# Tuning an antibody against a DUF3194 protein

The target is a DUF3194 domain-containing protein from Candidatus Verstraetearchaeota.

Target sequence: MVIEVKALPLELVKEACEVGESAARKYVTSKVNERLINSLDIQVKYEEEEVLFSVDVFIDLSPLSGVDPERLADEAADAALSAIDKIVRGK

Starting antibody Fv, each chain numbered sequentially: VH: QVQLQQPGAELVKPGASVKMSCKASGYPIDFFDITWVKQRPGQGLEWIGDIFTLLGSTNYNEKFKSKATLTVDTSSSTAYMQLRSLTSEDSAVYYCAREGYYRYPGGYALDYWGQGTSVTVSS VL: DIVLTQSPVSLAVSLGQRATISCRASESVIYGGNNYMYWYQQKPGQAPKLLIYRASNLASGIPARFSGSGSRTDFTLTIHPVEADDVATYYCQQNVNYIATFGGGTKLEIK

This is the structural model for those sequences.
Amino acid sequence: MVIEVKALPLELVKEACEVGESAARKYVTSKVNERLINSLDIQVKYEEEEVLFSVDVFIDLSPLSGVDPERLADEAADAALSAIDKIVRGK
Amino acid sequence: QVQLQQPGAELVKPGASVKMSCKASGYPIDFFDITWVKQRPGQGLEWIGDIFTLLGSTNYNEKFKSKATLTVDTSSSTAYMQLRSLTSEDSAVYYCAREGYYRYPGGYALDYWGQGTSVTVSS
Amino acid sequence: DIVLTQSPVSLAVSLGQRATISCRASESVIYGGNNYMYWYQQKPGQAPKLLIYRASNLASGIPARFSGSGSRTDFTLTIHPVEADDVATYYCQQNVNYIATFGGGTKLEIK
């Protein structure tokens, strides 16, 4: 079944944003010990007119983590968008 | 070394239920959905459904909605499928497989499979 | 549900030659610019193994003699050169709308 893009119910948008943030946060903490995370900011936004979600992840890591924060942020954003897609498309 | 471990065989009586496990190791189960697939002897693959392991929500093939129940216990890294009201038509190998969605948008390939549980329904 | 029709049901190919397996979908499997089409190999007594994801991408650890092509509704798995280890049944699978379906399978034998 193919779902056409159209205006989304407010409750669905709220759920998708919450799940997206949770997925991104859980992804980051699965890769890096929380003590080594200096800051983590996850912004999930819904553009109602375009029916579009965007995810921005900003991470500051201790150098001791051995993890590239830009790559981790990109991966976390992908995890969030995948989770959002599952919510929006009825998974 | 991603692995999905399933029990090898289950022998059950008609009308009974069976609950089989799929234990994940080598990766955090929370981030990869688990898909269940049926294969009768000498036949092809049939999708039963999947479970969004982060939230525990399920998605079923309509054919299996009244037959199967999917659950996950993330604390033990184990997904479960329960089949109820067993008949001879349920005798099959049942696979669990991981959906690898982190790689790309639409990265939902079944990239790792368990060895399968052979269910035999006999009176 | 999107029906996947594989052809042929079986084929026999000489060692070193090309095997071509077709999978046709009853509806387009494109979403967001991606084809949600996958190929699996299953040897007798074993679980399926992923070969190709998103129509044309080779899975990790799979030899380059396997390749996938096609778009929308028509897809092809190609094995060239065929080796003895390739005796198996091959399945296509789609999940474009999170409702997965498999093709009926194609059995490859060595002639």
């Amino acid at each position: 079944m193919v779902i056409e893009v159209k205006a989304l119910p407010l409750e669905l948008v709220k759920e998708a944003c919450e799940v997206g943030e949770s997925a991104a946060r859980k992804y980051v903490t699965s890769k890096v010990n929380e003590r080594l995370i200096n800051s983590l900011d996850i912004q999930v936004k819904y553009e109602e007119e375009e029916v579009l979600f965007s995810v921005d992840v900003f991470i500051d890591l201790s150098p001791l983590s051995g993890v590239d924060p830009e790559r981790l942020a990109d991966e976390a954003a992908d995890a969030a968008l995948s989770a959002i897609d599952k919510i929006v498309r009825g998974k | 070394q991603v692995q999905l471990q399933q029990p090898g065989a289950e022998l059950v009586k008609p009308g009974a239920s069976v609950k089989m496990s799929c234990k994940a190791s080598g990766y955090p189960i929370d981030f990869f959905d688990i898909t269940w697939v049926k294969q009768r002897p000498g036949q092809g693959l049939e999708w039963i459904g999947d479970i969004f392991t982060l939230l525990g929500s399920t998605n079923y093939n309509e054919k299996f909605k009244s037959k199967a129940t999917l659950t996950v216990d993330t604390s033990s890294s184990t997904a479960y499928m329960q089949l109820r009201s067993l008949t001879s038509e349920d005798s099959a190998v049942y696979y669990c497989a991981r959906e690898g969605y982190y790689r790309y948008p639409g990265g939902y390939a079944l990239d790792y499979w368990g060895q399968g549980t052979s269910v035999t329904v006999s009176s | 549900d999107i029906v996947l029709t594989q052809s042929p049901v079986s084929l026999a190919v000489s060692l070193g030659q090309r095997a071509t397996i077709s999978c046709r979908a009853s509806e387009s499997v494109i979403y967001g610019g991606n084809n949600y089409m996958y190929w699996y190999q299953q040897k007798p007594g074993q679980a399926p193994k992923l070969l190709i994801y998103r129509a044309s991408n080779l899975a990790s650890g799979i030899p380059a003699r396997f390749s996938g092509s096609g778009s929308r509704t028509d897809f092809t798995l190609t094995i060239h050169p065929v080796e003895a280890d390739d005796v198996a049944t091959y399945y296509c699978q789609q999940n474009v709308n999170y409702i997965a379906t498999f093709g009926g399978g194609t059995k490859l034998e060595i002639k």

All structures and binding changes here come from computer predictions for each mutant, not from experiments.

## CDR-L3 and the heavy-chain loops

Problem: What does light p.Asn95Asp do in CDR-L3?

Solution: Computed binding goes down, and the starting design stays. Asn95 has no lasting target contact, and the mutant cannot be placed reliably, so contacts offer no explanation.

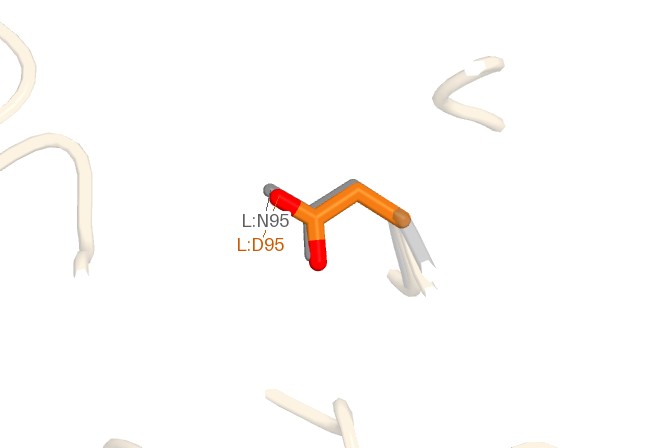
Light p.Asn95Asp on the earlier pose, old side chain gray and new orange, with no target residue (blue elsewhere) near enough to draw. These views use one predicted model apiece and draw its polar contacts as dashes; the discussion ignores those that don't recur across predictions.

Problem: How does heavy p.Asp33Ser/p.Thr53Ala fare in CDR-H1 and CDR-H2?

Solution: It is predicted to bind better and becomes the current lead. Asp33's salt bridges to target Lys86 and Lys91 give way to a serine hydrogen bond with Lys86, while position 53 stays uninvolved. The antibody repositions, bringing heavy Pro28 against target Lys31. Neither mutation can be credited alone.

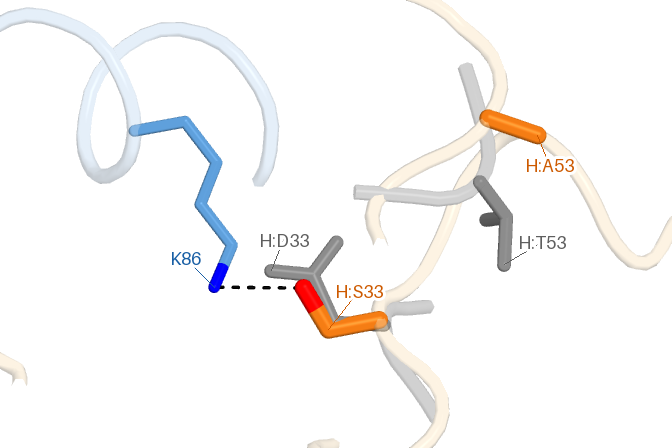
Heavy p.Asp33Ser/p.Thr53Ala with target Lys86.

Problem: What follows from heavy p.Arg103His in CDR-H3?

Solution: Predicted affinity increases greatly, and the mutation is kept. Arginine forms salt bridges with target Asp74 and Asp78. In a shifted pose, histidine rests against target Met1 and Asp78 and hydrogen-bonds to Asp78 and the Val2 backbone. Its compact polar ring probably suits this spot between strand and helix.

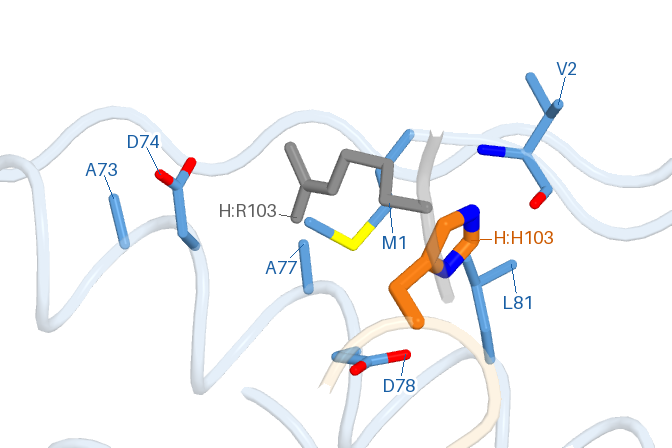
Heavy p.Arg103His with target Met1, Val2, Asp74 and Asp78.

Problem: What about two tyrosines, heavy p.Phe31Tyr/p.Leu54Tyr?

Solution: This is a much poorer predicted binder and is dropped. Position 31 slides from target Tyr27 and Ser30 toward Val19 and Ala23, while position 54 leaves Ala23 for Val19 and Ile87. Heavy Tyr102 loses target Ile3, suggesting that the added bulk displaces CDR-H3 too.

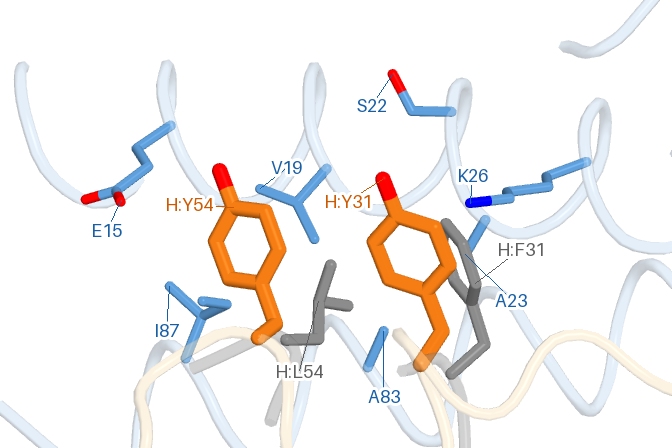
Heavy p.Phe31Tyr/p.Leu54Tyr with target Val19, Ala23, Lys26 and Ile87.

Problem: How does heavy p.Leu55Gln/light p.Tyr98Phe compare with the current lead?

Solution: Computed binding falls steeply, so neither is kept. Position 55 trades a hydrophobic contact with target Val19 for a hydrogen bond to the Ala83 backbone, and the antibody moves. Either ring at light 98 meets target Lys86 and Arg89. Losing leucine is a plausible but unisolated cause.

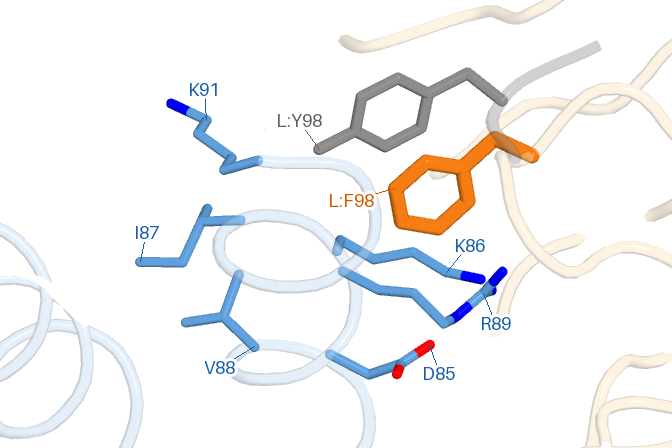
Light p.Tyr98Phe with target Lys86 and Arg89.

Problem: What does heavy p.Pro28Ile do in CDR-H1?

Solution: It gives a better predicted binder, now the current lead. Proline touches target Lys31, whereas isoleucine covers Ser30 as well. The branched side chain seems to fit this helix surface well enough to offset lost hydrogen bonds from heavy Ser33 and Tyr108 to target Lys86 and Asp85.

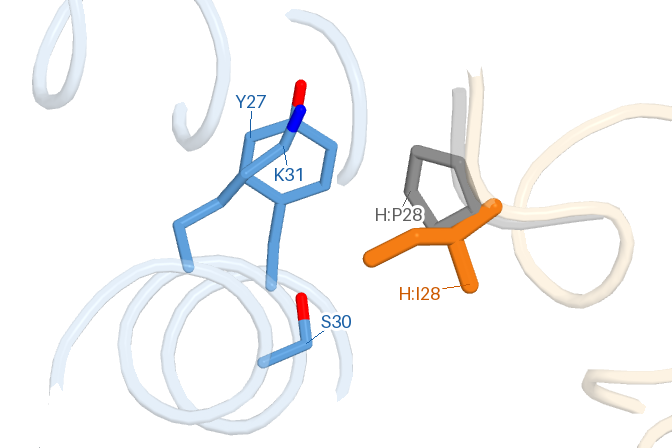
Heavy p.Pro28Ile with target Tyr27, Ser30 and Lys31.

## Along CDR-L1

Problem: What happens with light p.Tyr31His?

Solution: Predicted affinity decreases sharply, and tyrosine stays. It spans target Val5, Lys6 and Arg89, while histidine reaches only Arg89. Light Asn34 also loses its hydrogen bond to target Glu4. The larger ring probably ties the target's two ends together.

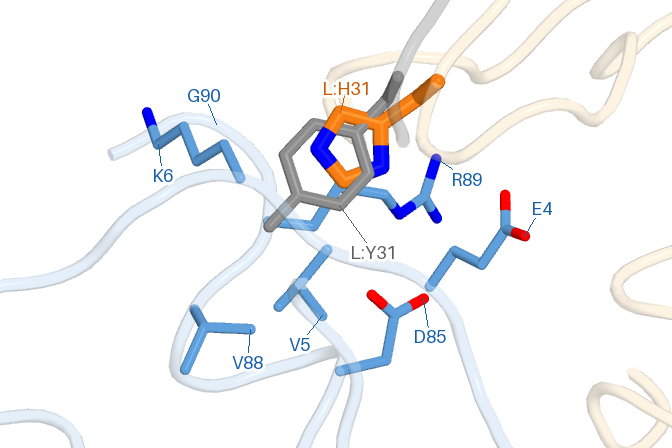
Light p.Tyr31His with target Val5, Lys6 and Arg89.

Problem: And light p.Tyr36Met?

Solution: The mutant is predicted to bind much worse and is discarded. Tyrosine lies against target Arg89, which methionine only grazes, and the bond to target Glu4 disappears. An aromatic face likely supports arginine's flat, charged group better than a flexible chain does.

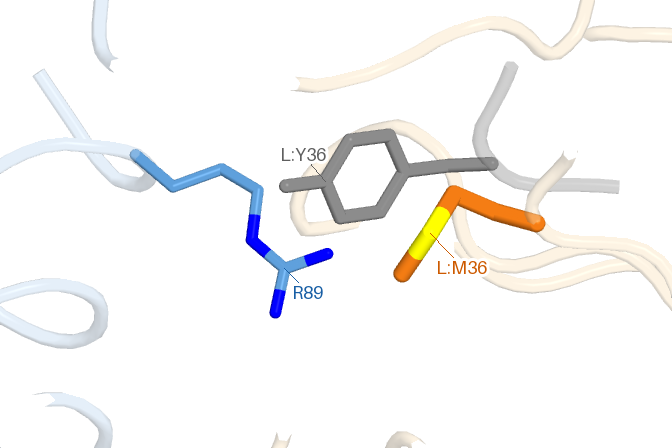
Light p.Tyr36Met with target Arg89.

Problem: What is the effect of light p.Gly32Arg?

Solution: Computed binding drops far below the current lead's, which stands. Glycine just brushes target Glu4 and Val5. Arginine reaches target Val51 and Leu52 and hydrogen-bonds to the Glu50 and Val51 backbone. However, the antibody shifts and heavy Tyr101 loses target Ala79 and Ser82, perhaps outweighing those gains.

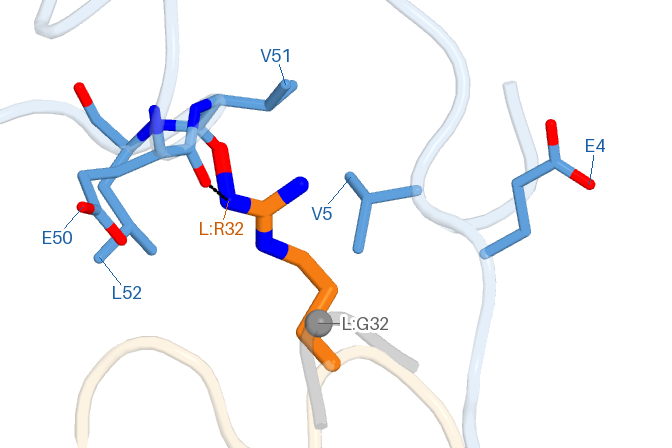
Light p.Gly32Arg with target Glu50, Val51 and Leu52.

## Across both chains

Problem: How does heavy p.His103Trp/light p.Asn95Gln perform?

Solution: It is a far poorer predicted binder and is set aside. Tryptophan touches only target Leu81, giving up histidine's hydrogen bonds. Glutamine also loses the backbone hydrogen bond that Asn95 now makes with target Arg89. Either loss could matter.

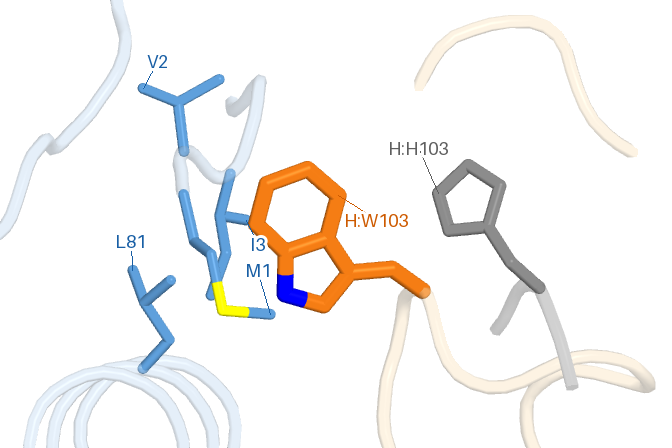
Heavy p.His103Trp with target Met1, Val2, Ile3 and Leu81.

Problem: What does light p.Val96Phe bring to CDR-L3?

Solution: Predicted affinity decreases greatly, so valine remains. Valine hardly meets target Arg89, and phenylalanine gains a backbone hydrogen bond there. Yet light Asn34 loses target Glu4 and heavy Tyr104 loses target Met1, suggesting that the ring disturbs the hold on the first strand.

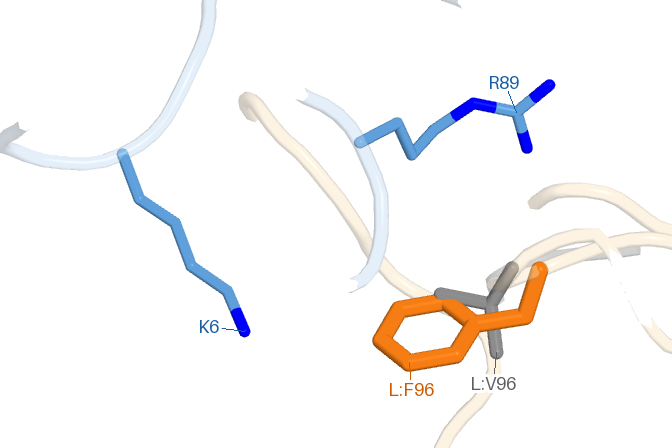
Light p.Val96Phe with target Lys6 and Arg89.

Problem: What comes of heavy p.Phe31Trp?

Solution: Computed binding goes down heavily, and phenylalanine stays. Tryptophan keeps target Tyr27 but exchanges Lys26 and Ser30 for Glu75 and Asp78. Heavy Ile28 and Leu55 lose target Lys31 and Val19, respectively. As with the earlier tyrosine, a larger ring seems to need a different seat.

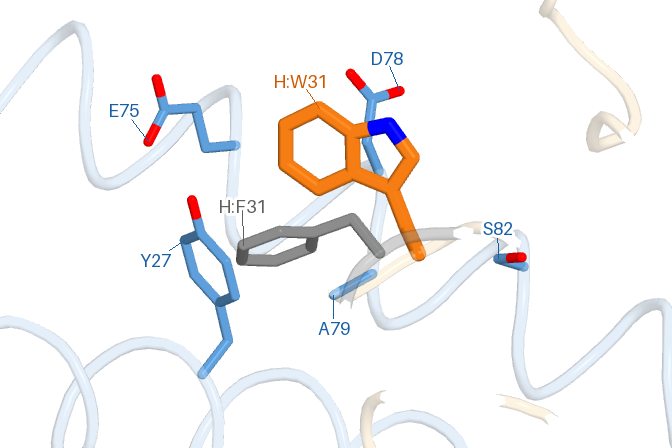
Heavy p.Phe31Trp with target Tyr27, Glu75 and Asp78.

Problem: How does light p.Gly32Lys fare?

Solution: It is predicted to bind far worse and is dropped. Lysine replaces glycine's faint contacts with none that persist, and heavy Tyr101 again loses target Ala79. Together with arginine, this suggests that long, positive side chains here unsettle the wider interface.

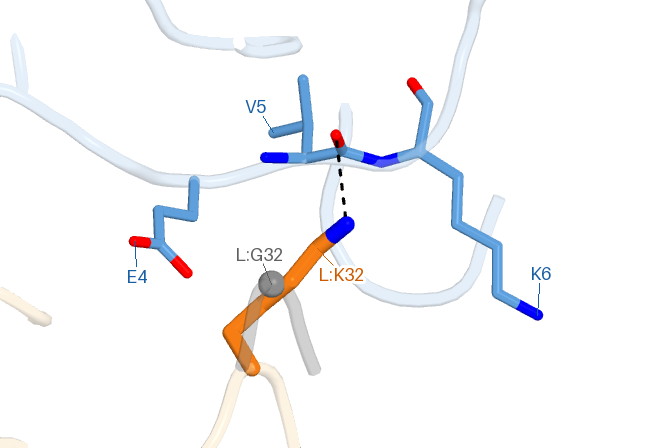
Light p.Gly32Lys with target Glu4, Val5 and Lys6.

Problem: What results from heavy p.Glu99Ser/light p.Tyr98His?

Solution: Predicted affinity falls markedly, leaving the current lead unchanged. Light Tyr98 has no persistent contact by now, whereas histidine hydrogen-bonds to target Asp85 and Arg89. Serine, though, removes Glu99's salt bridge to target Lys86. That lost charge pair may be the cost, but it is not tested alone.

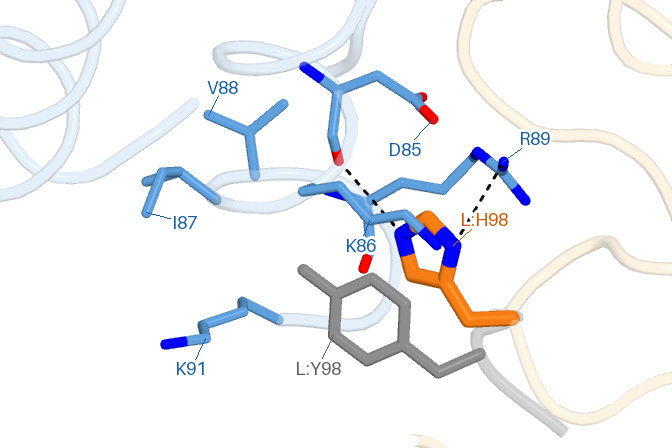
Light p.Tyr98His with target Asp85, Lys86 and Arg89.

Problem: What does heavy p.Tyr102Phe/p.Tyr108Val do in CDR-H3?

Solution: The mutant is a poorer predicted binder and is not kept. Position 102 loses target Ile3, and position 108 keeps target Asp85 but loses Ser82. Both smaller side chains cover less of the target, and their effects cannot be separated.

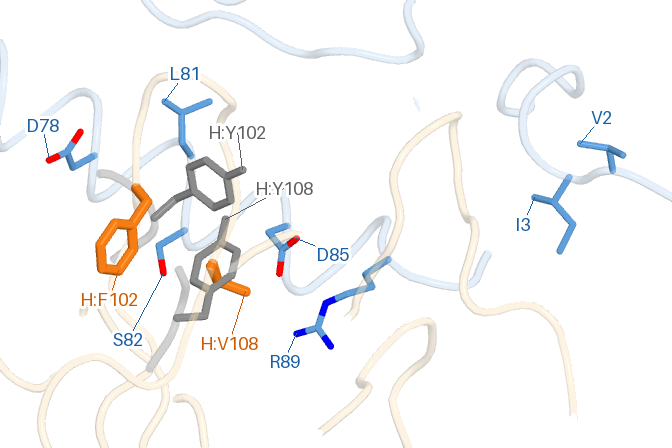
Heavy p.Tyr102Phe/p.Tyr108Val with target Ile3, Ser82 and Asp85.

Problem: How does heavy p.Leu54Phe/light p.Tyr31Pro compare?

Solution: Computed binding goes far down, so the current lead stays. Phenylalanine extends leucine's contact with target Ala23 to Ser22, Lys26 and Ala83, and the antibody repositions. Proline abandons target Val5, Lys6 and Arg89. The earlier histidine result makes losing light Tyr31 a likely contributor.

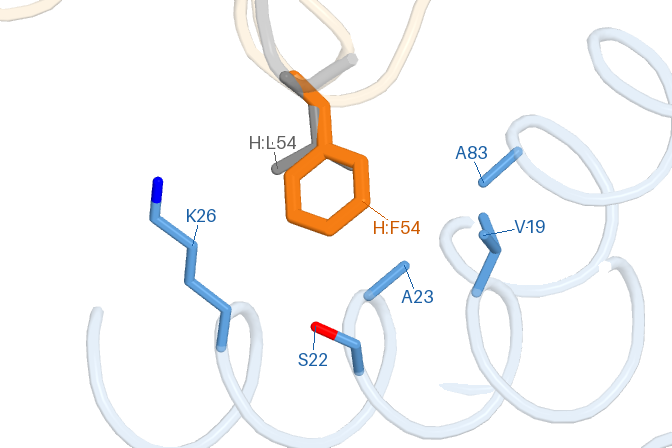
Heavy p.Leu54Phe with target Ser22, Ala23, Lys26 and Ala83.

## What this target wants

The best design carries heavy p.Pro28Ile/p.Asp33Ser/p.Thr53Ala/p.Arg103His and is predicted to bind far better than the start, with a confidently modelled interface.

Final sequence: VH: QVQLQQPGAELVKPGASVKMSCKASGYIIDFFSITWVKQRPGQGLEWIGDIFALLGSTNYNEKFKSKATLTVDTSSSTAYMQLRSLTSEDSAVYYCAREGYYHYPGGYALDYWGQGTSVTVSS VL: DIVLTQSPVSLAVSLGQRATISCRASESVIYGGNNYMYWYQQKPGQAPKLLIYRASNLASGIPARFSGSGSRTDFTLTIHPVEADDVATYYCQQNVNYIATFGGGTKLEIK

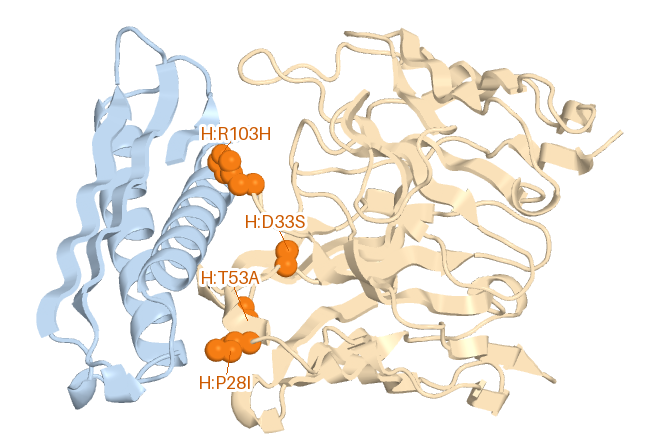
The final complex, target pale blue and antibody pale orange, with mutated side chains as orange spheres.

The predictions favor a compact hydrogen-bonding ring at heavy 103, joining target Met1, Val2 and Asp78. Around it, heavy tyrosines 101, 102, 104 and 108 cover the target's first strand and the helix from Asp78 to Asp85, while heavy Glu99 pairs with target Lys86.

Along the target helix from Val19 to Lys31, they favor moderately sized hydrophobic side chains: heavy Ile28 and Phe31 and, less certainly, Leu54 and Leu55. In the light chain, they favor tyrosines at 31 and 36 against target Arg89, with Asn34 hydrogen-bonded to target Glu4.

They argue against larger rings at heavy 31 or light 96, long positive side chains at light 32, and aspartate at light 95. A new local contact often fails to raise predicted affinity when the antibody loses its hold elsewhere.